Q: The target is single-stranded DNA-binding protein, with this sequence: MMADLNRVTLLGRLGADPEIRSTQGGEKVATFRIATSEQWKDRDSGEKKERTEWHTVVAWGNLALIAEKWLAKGRRVYVEGPQRTRKWQDQAGHDRYSTEVVLSGFGSRLDVIDWPEGQGGGASRGQDEAYGGGNIPPGPSGGNFDDEIPF

The starting minibinder has this sequence: GDEEYFGISREEAMRQIEEYFGLFKDKAAENPEKLKFYIAFFMTQNAELAAENGKSLEELADAAVELFAEFYGIPEEKLRKIAEESAKELQ

Here is the predicted structure of the unmutated complex.
Amino acid sequence: MMADLNRVTLLGRLGADPEIRSTQGGEKVATFRIATSEQWKDRDSGEKKERTEWHTVVAWGNLALIAEKWLAKGRRVYVEGPQRTRKWQDQAGHDRYSTEVVLSGFGSRLDVIDWPEGQGGGASRGQDEAYGGGNIPPGPSGGNFDDEIPF
Amino acid sequence: GDEEYFGISREEAMRQIEEYFGLFKDKAAENPEKLKFYIAFFMTQNAELAAENGKSLEELADAAVELFAEFYGIPEEKLRKIAEESAKELQ
Repeated sequence: MMADLNRVTLLGRLGADPEIRSTQGGEKVATFRIATSEQWKDRDSGEKKERTEWHTVVAWGNLALIAEKWLAKGRRVYVEGPQRTRKWQDQAGHDRYSTEVVLSGFGSRLDVIDWPEGQGGGASRGQDEAYGGGNIPPGPSGGNFDDEIPF
Repeated sequence: GDEEYFGISREEAMRQIEEYFGLFKDKAAENPEKLKFYIAFFMTQNAELAAENGKSLEELADAAVELFAEFYGIPEEKLRKIAEESAKELQ
């Protein structure tokens, strides 16, 4: 008999630095969003088209420490973990739902694939700017990534 | 020899490295930033276990150098500075 499977695999870029917090028990939690983009050429117009999806990732414990130190806006990352939808209330008392990929323990993966060239790297990385098509929709979280990204 | 590295056997440590870092193995061997990340990741994940077993961060760094050099088939000296820097950052 086969157990159920809940596993999301993502390869994409962070839209902002991770938000780091600690629980009351002292465990570190990192929250960040990954953009994944599809690109194609419109058959009729010849224009390049792009669609971007945003994914909220929550990393716990040692994976949060790794995220805090090694993840930054623009960094390309690979993550693998179960998807969870969390219900919470905003400050106005309204129910909110956040769909998140949760990284905890050894059953989860977090890997940094490449770095954007920050200094001395040469290449402009104009292709990275094509991600998001100008505007990046806000994430579903009402929490640490409520900064307007893009504002 | 018969002592565990930093709380697990060498065989178990290598199995964890293969499981966790094997997916992008070929791309990492010639990328200093990737090697730096992988070693720091390994050390961060194992620092508490090493401390619980009376091993220093320097001893953990030595283990990381040995394991990753074998994993990638590269000389240990290529990894020593990376591992030493990671140990300092964890203090």

A: All structures and binding outcomes discussed here are predicted by computation, not measured in a laboratory.

Q: What does K34D do in the binder's helix 2?

A: It ranks far worse than the starting design, which remains the incumbent, the best design so far. K34 forms a salt bridge with the target's D111, and it both rests against target V112 and hydrogen bonds to its backbone. With aspartate, no reliable bound arrangement is predicted. A short, negative side chain probably loses those bonds and repels D111.

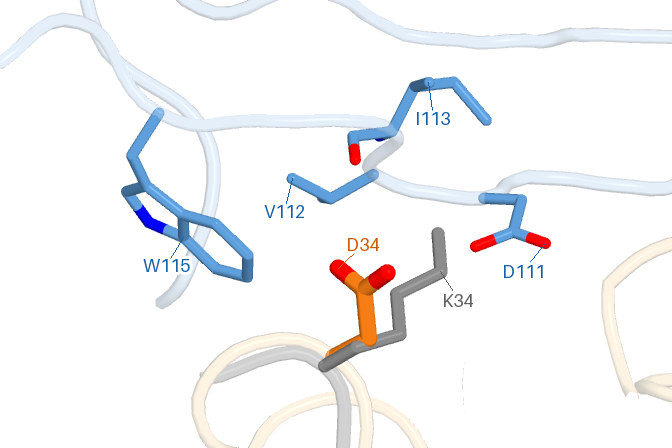
K34D is overlaid on the earlier pose near target D111, V112, I113 and W115, with the old side chain gray, the new one orange and target residues blue. These views use one predicted model apiece and draw its polar contacts as dashes; the text goes by what most predictions agree on, which may be fewer bonds.

Q: How about Y38Q, one turn along that helix?

A: This candidate ranks better and becomes the incumbent. Tyrosine lies against the target's D111 and hydrogen bonds to it, while glutamine keeps only the bond. Elsewhere, binder F21 gains contact with D111 and binder F24 with target L11, although binder K34 loses its salt bridge. Removing the bulky ring may let the two phenylalanines settle closer.

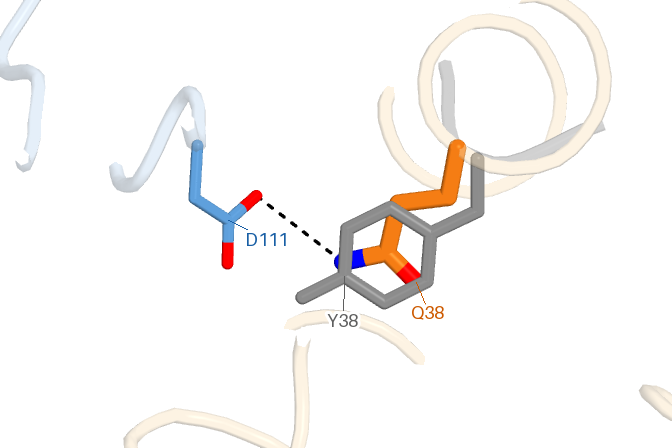
Y38Q is shown beside target D111.

Q: And E33T, also in helix 2?

A: The ranking is about the same, so the change is not kept. Threonine touches the target's W115, as glutamate does, which suggests that this contact needs no negative charge. Binder Q38 loses its hydrogen bond to target D111 at no evident cost.

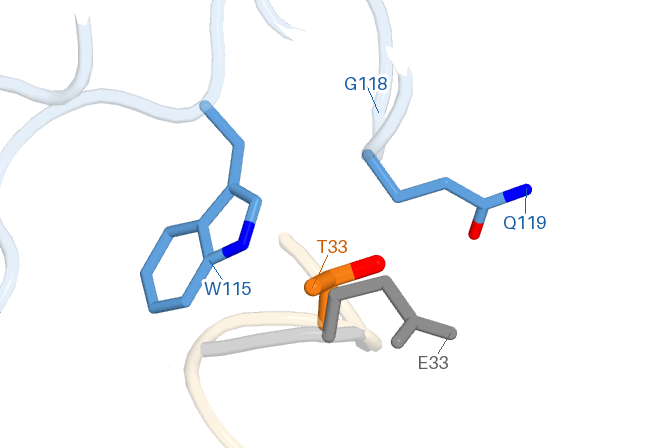
E33T appears with target W115, G118 and Q119.

Q: What happens with F37A?

A: It is predicted to diminish binding greatly. From helix 2, F37 reaches the target's I66, W70, D111, V112 and W115, spanning a helix, a strand and a loop. The alanine candidate has no dependable placement on the target. A methyl group presumably leaves most of this largely hydrophobic patch unfilled.

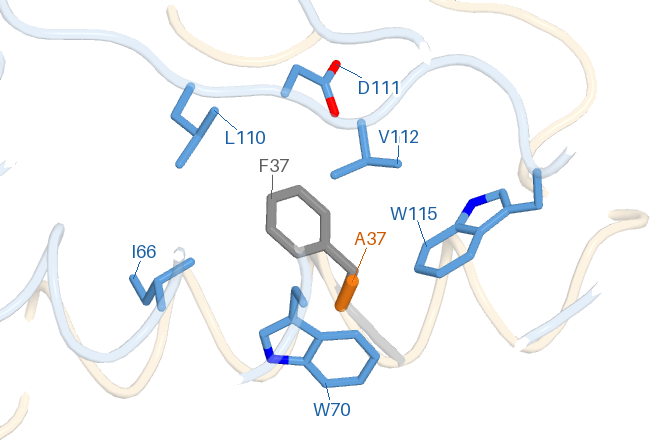
F37A is superimposed on the earlier pose among target I66, W70, L110, D111, V112 and W115.

Q: How does F41T fare, further along helix 2?

A: It ranks better, making Y38Q+F41T the incumbent. Phenylalanine contacts L63 and I66 on the target's helix, whereas threonine touches only I66. On binder helix 1, E19 gains a salt bridge to target R109, while Y20 comes against R109 and hydrogen bonds to the backbone of target L110. Binder Q38 gives up its bond to target D111. The smaller side chain may allow helix 1 to sit more snugly along the target's strand.

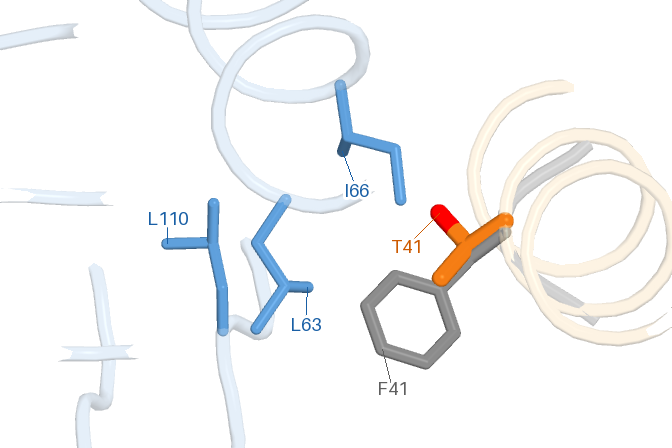
F41T is drawn with target L63, I66 and L110.

Q: What about F24L, in the loop after the binder's helix 1?

A: That candidate ranks far worse. Leucine touches the same target residues as phenylalanine, L11, Y78 and I113, though the salt bridge from binder E19 to target R109 disappears. These contacts do not readily explain so large a drop. Perhaps a broad, flat ring covers this surface more closely than a branched chain can.

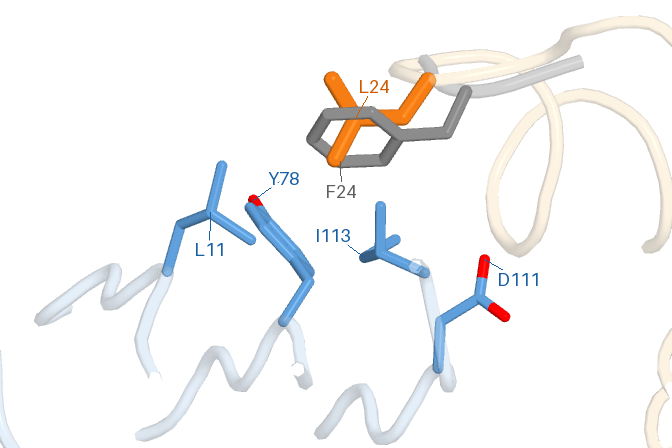
F24L is shown among target L11, Y78, D111 and I113.

Q: Where does F37I rank?

A: Far worse than the incumbent. Phenylalanine's contacts with target I66, W70, D111, V112 and W115 give way to a complex that cannot be modelled with confidence. Hydrophobicity alone seems insufficient here, since isoleucine lacks the reach and aromatic face that would suit the target's tryptophans.

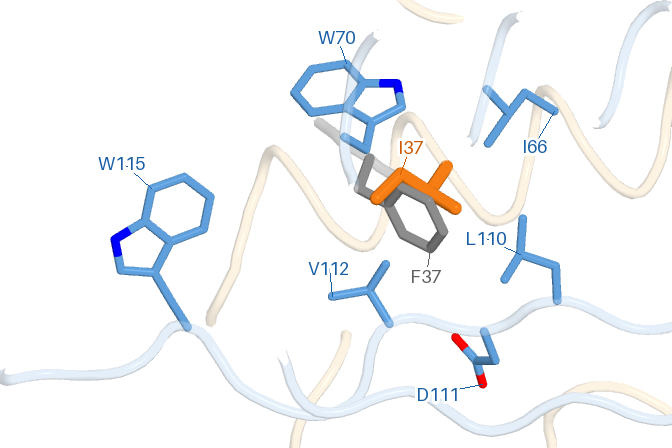
F37I is laid onto the earlier pose with target I66, W70, L110, D111, V112 and W115.

Q: What is the effect of F24R?

A: It is predicted to diminish binding. Arginine keeps the contact with target I113 but loses L11 and Y78. Binder Y20 gains a backbone hydrogen bond with target R109, but binder E19 loses its salt bridge there, and binder T41 leaves target I66. Like leucine, arginine appears to be a poor substitute for the ring, though the contacts do not explain why it costs less.

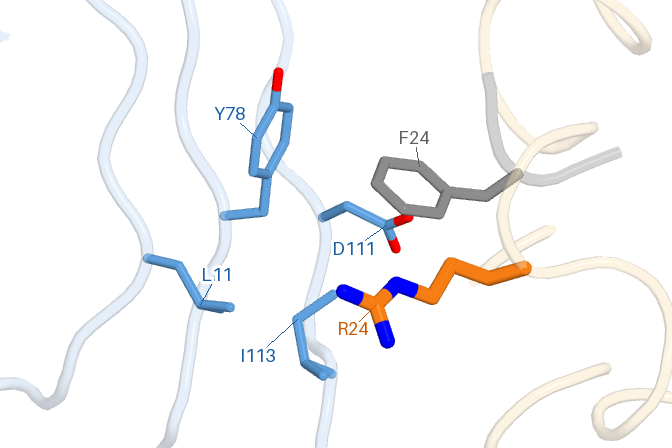
F24R appears beside target L11, Y78, D111 and I113.

Q: And K36I, in helix 2?

A: It ranks worse, and lysine stays. K36 only grazes the target's W70, while isoleucine makes fuller contact, so added packing is no guide to this result. One possibility is that a flexible, charged residue suits this helical position better than a beta-branched hydrophobic one.

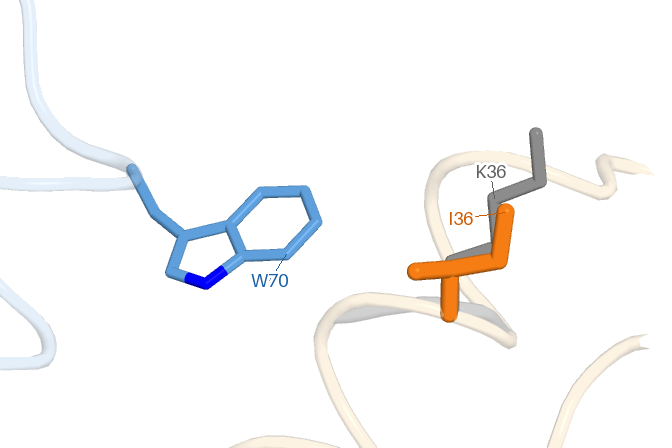
K36I is drawn next to target W70.

Q: What does F21N do in helix 1?

A: Predicted binding diminishes sharply. F21 rests against the target's D111, which asparagine hardly reaches, and the neighboring binder Y20 loses its packing against target L110. The large ring probably supports this stretch of the interface in a way that a small, polar amide cannot.

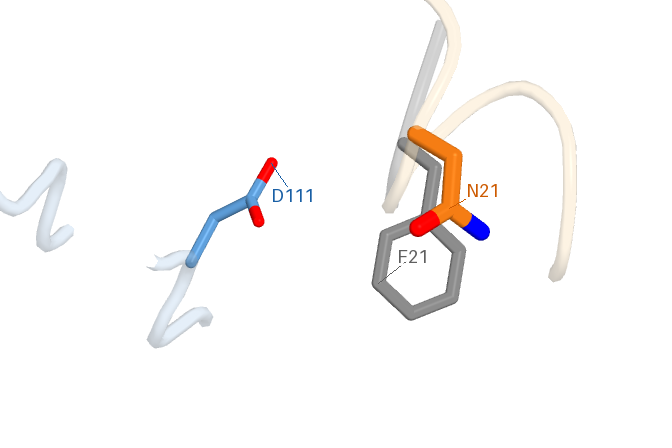
F21N is shown with target D111.

Q: How does Q16M compare, earlier in the same helix?

A: It comes out roughly level, and the incumbent stands. Glutamine touches F106 in a target loop, whereas methionine finds no consistent partner. The salt bridge between binder E19 and target R109 also goes, suggesting that neither interaction is decisive.

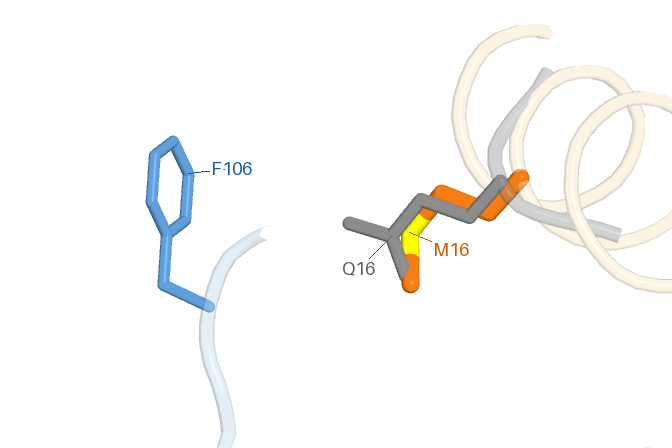
Q16M appears near target F106.

Q: What about E19P?

A: This candidate ranks far worse. Proline retains the backbone hydrogen bond with target R109 but cannot make glutamate's salt bridge. Since Q16M loses that bridge with little effect, the likelier cause is proline itself. Its rigid ring and missing amide hydrogen may distort helix 1 just where it meets the target's strand.

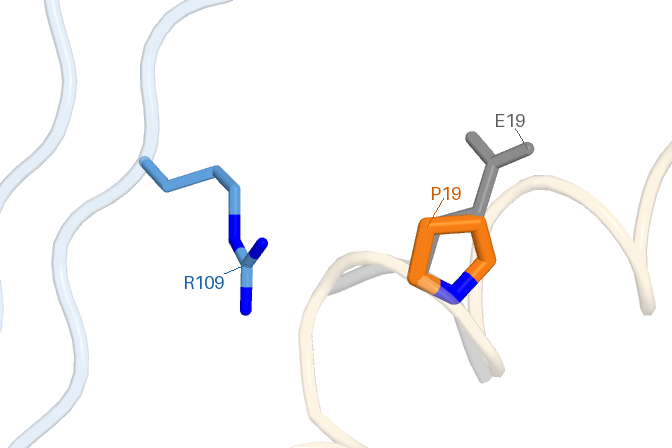
E19P is drawn beside target R109.

Q: How does F37K turn out?

A: It is predicted to diminish binding severely. Phenylalanine nestles among target I66, W70, D111, V112 and W115, but lysine yields no convincing bound structure. Although it could in principle pair with D111, burying a charge among the other residues is probably costly. Together, alanine, isoleucine and lysine point to a need for the aromatic ring.

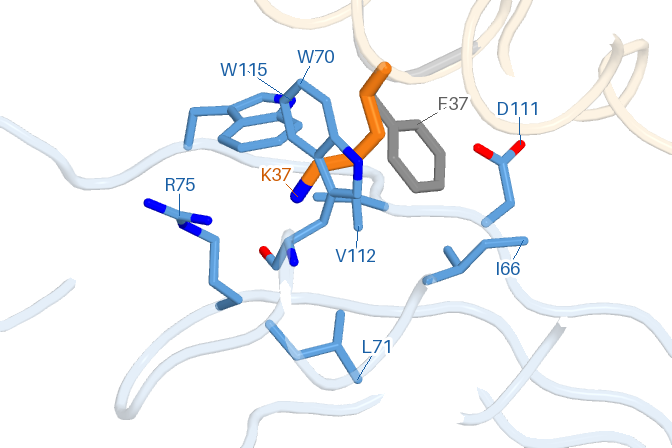
F37K is overlaid on the earlier pose amid target I66, W70, L71, R75, D111, V112 and W115.

Q: What comes of A40M, in helix 2?

A: It is predicted to boost binding, and the incumbent becomes Y38Q+F41T+A40M. Alanine touches the target's W70, while methionine lies against the adjacent K69. Its long, flexible side chain plausibly covers the hydrocarbon part of that lysine, offering more nonpolar surface than a methyl group.

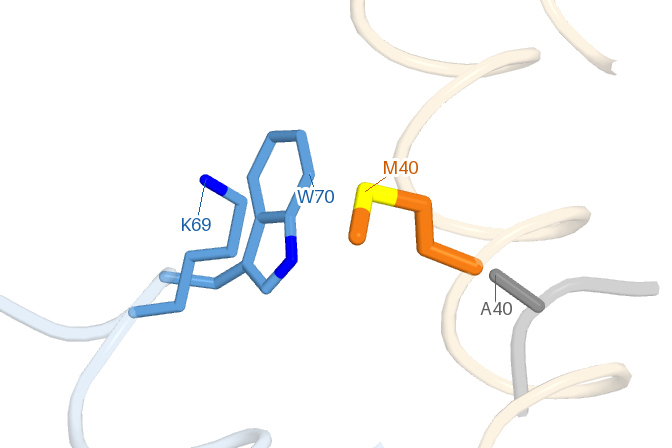
A40M is shown with target K69 and W70.

Q: And K34E?

A: The ranking hardly moves, so lysine is retained. In this incumbent, K34 leans on the target's W115, and glutamate does likewise. The contrast with K34D may reflect context, because that change removes a salt bridge to target D111 that this design no longer has. Glutamate is also longer and more comfortable in a helix than aspartate, and the two candidates cannot separate these explanations.

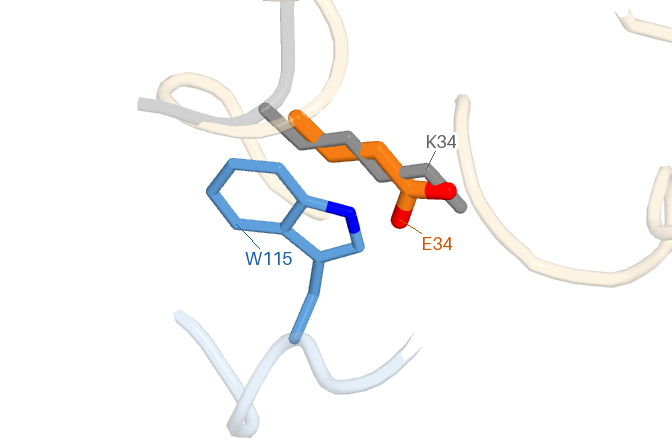
K34E appears alongside target W115.

Q: How does F21H do?

A: It ranks far worse. Histidine only brushes the target's D111, where phenylalanine packs against it. As with asparagine, a smaller and more polar side chain seems unable to fill the space, even though this one is aromatic.

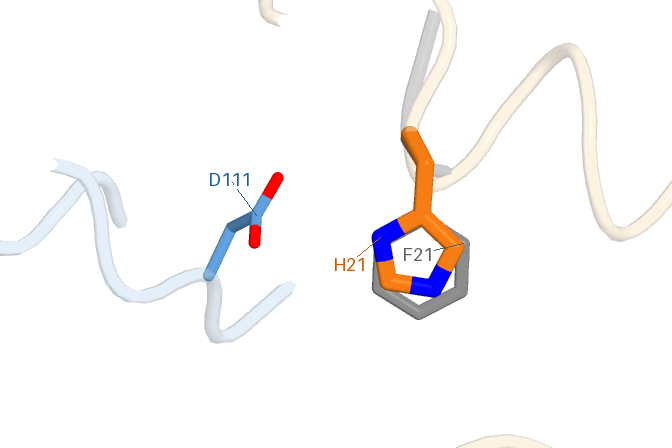
F21H is drawn near target D111.

Q: What about E30G, in the loop before helix 2?

A: Predicted binding is essentially unchanged, and the change is not carried forward. Neither glutamate nor glycine makes lasting contact with the target, which probably explains the tolerance.

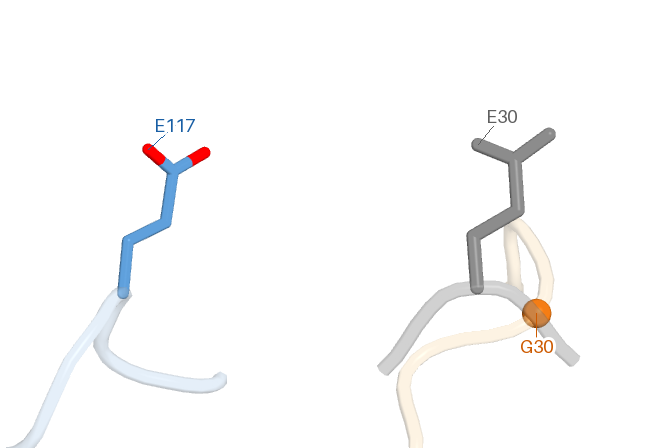
E30G is shown with target E117.

Q: What does T41W do?

A: It ranks far worse than the incumbent. Tryptophan touches target I66 just as threonine does, and binder M40 gains contact with target W70, but binder Q45 loses target L63. Since phenylalanine also ranks below threonine here, a large ring probably crowds the target's helix and disturbs the surrounding fit.

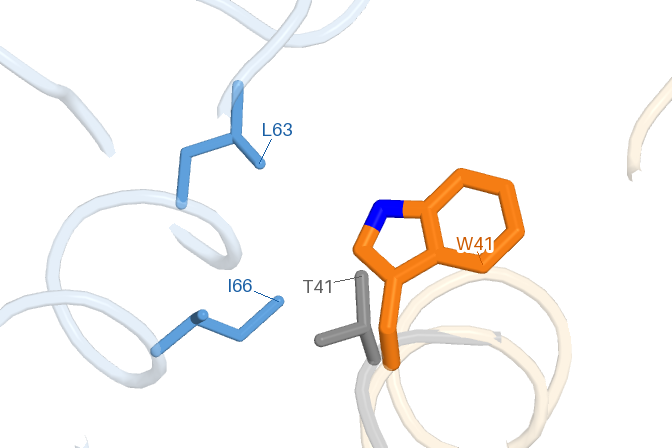
T41W appears beside target L63 and I66.

Q: Which design ranks best overall?

A: Y38Q+F41T+A40M, which ranks far better than the start and has a confidently predicted interface. Its sequence is: GDEEYFGISREEAMRQIEEYFGLFKDKAAENPEKLKFQIMTFMTQNAELAAENGKSLEELADAAVELFAEFYGIPEEKLRKIAEESAKELQ

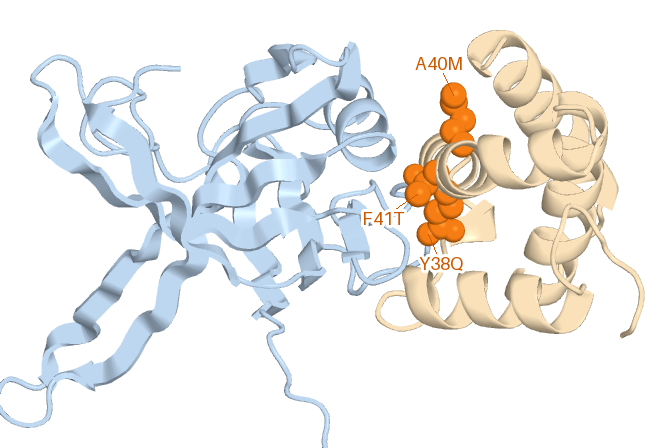
The final complex shows the target in pale blue and the binder in pale orange, with the side chains of Y38Q+F41T+A40M as orange spheres.

Q: What does this target want from a binder?

A: The predictions favor phenylalanine at binder positions 21, 24 and 37. F21 rests on target D111, F24 covers target L11, Y78 and I113, and F37 sits among target W70, D111, V112 and W115. They also favor an undistorted helix 1, where binder E19 and Y20 form backbone hydrogen bonds with target R109 and L110. Along helix 2, the preferred side chains are glutamine over tyrosine at 38, a long methionine at 40 facing target K69, and a small threonine at 41 facing target I66.

Binder positions 16, 30 and 33 tolerate the changes tried, while an acidic residue at 34 is tolerated only in the case of glutamate in a design already lacking the salt bridge to target D111. The predictions argue against replacing any of the three key phenylalanines, and against proline at 19, isoleucine at 36 or a bulky aromatic residue at 41.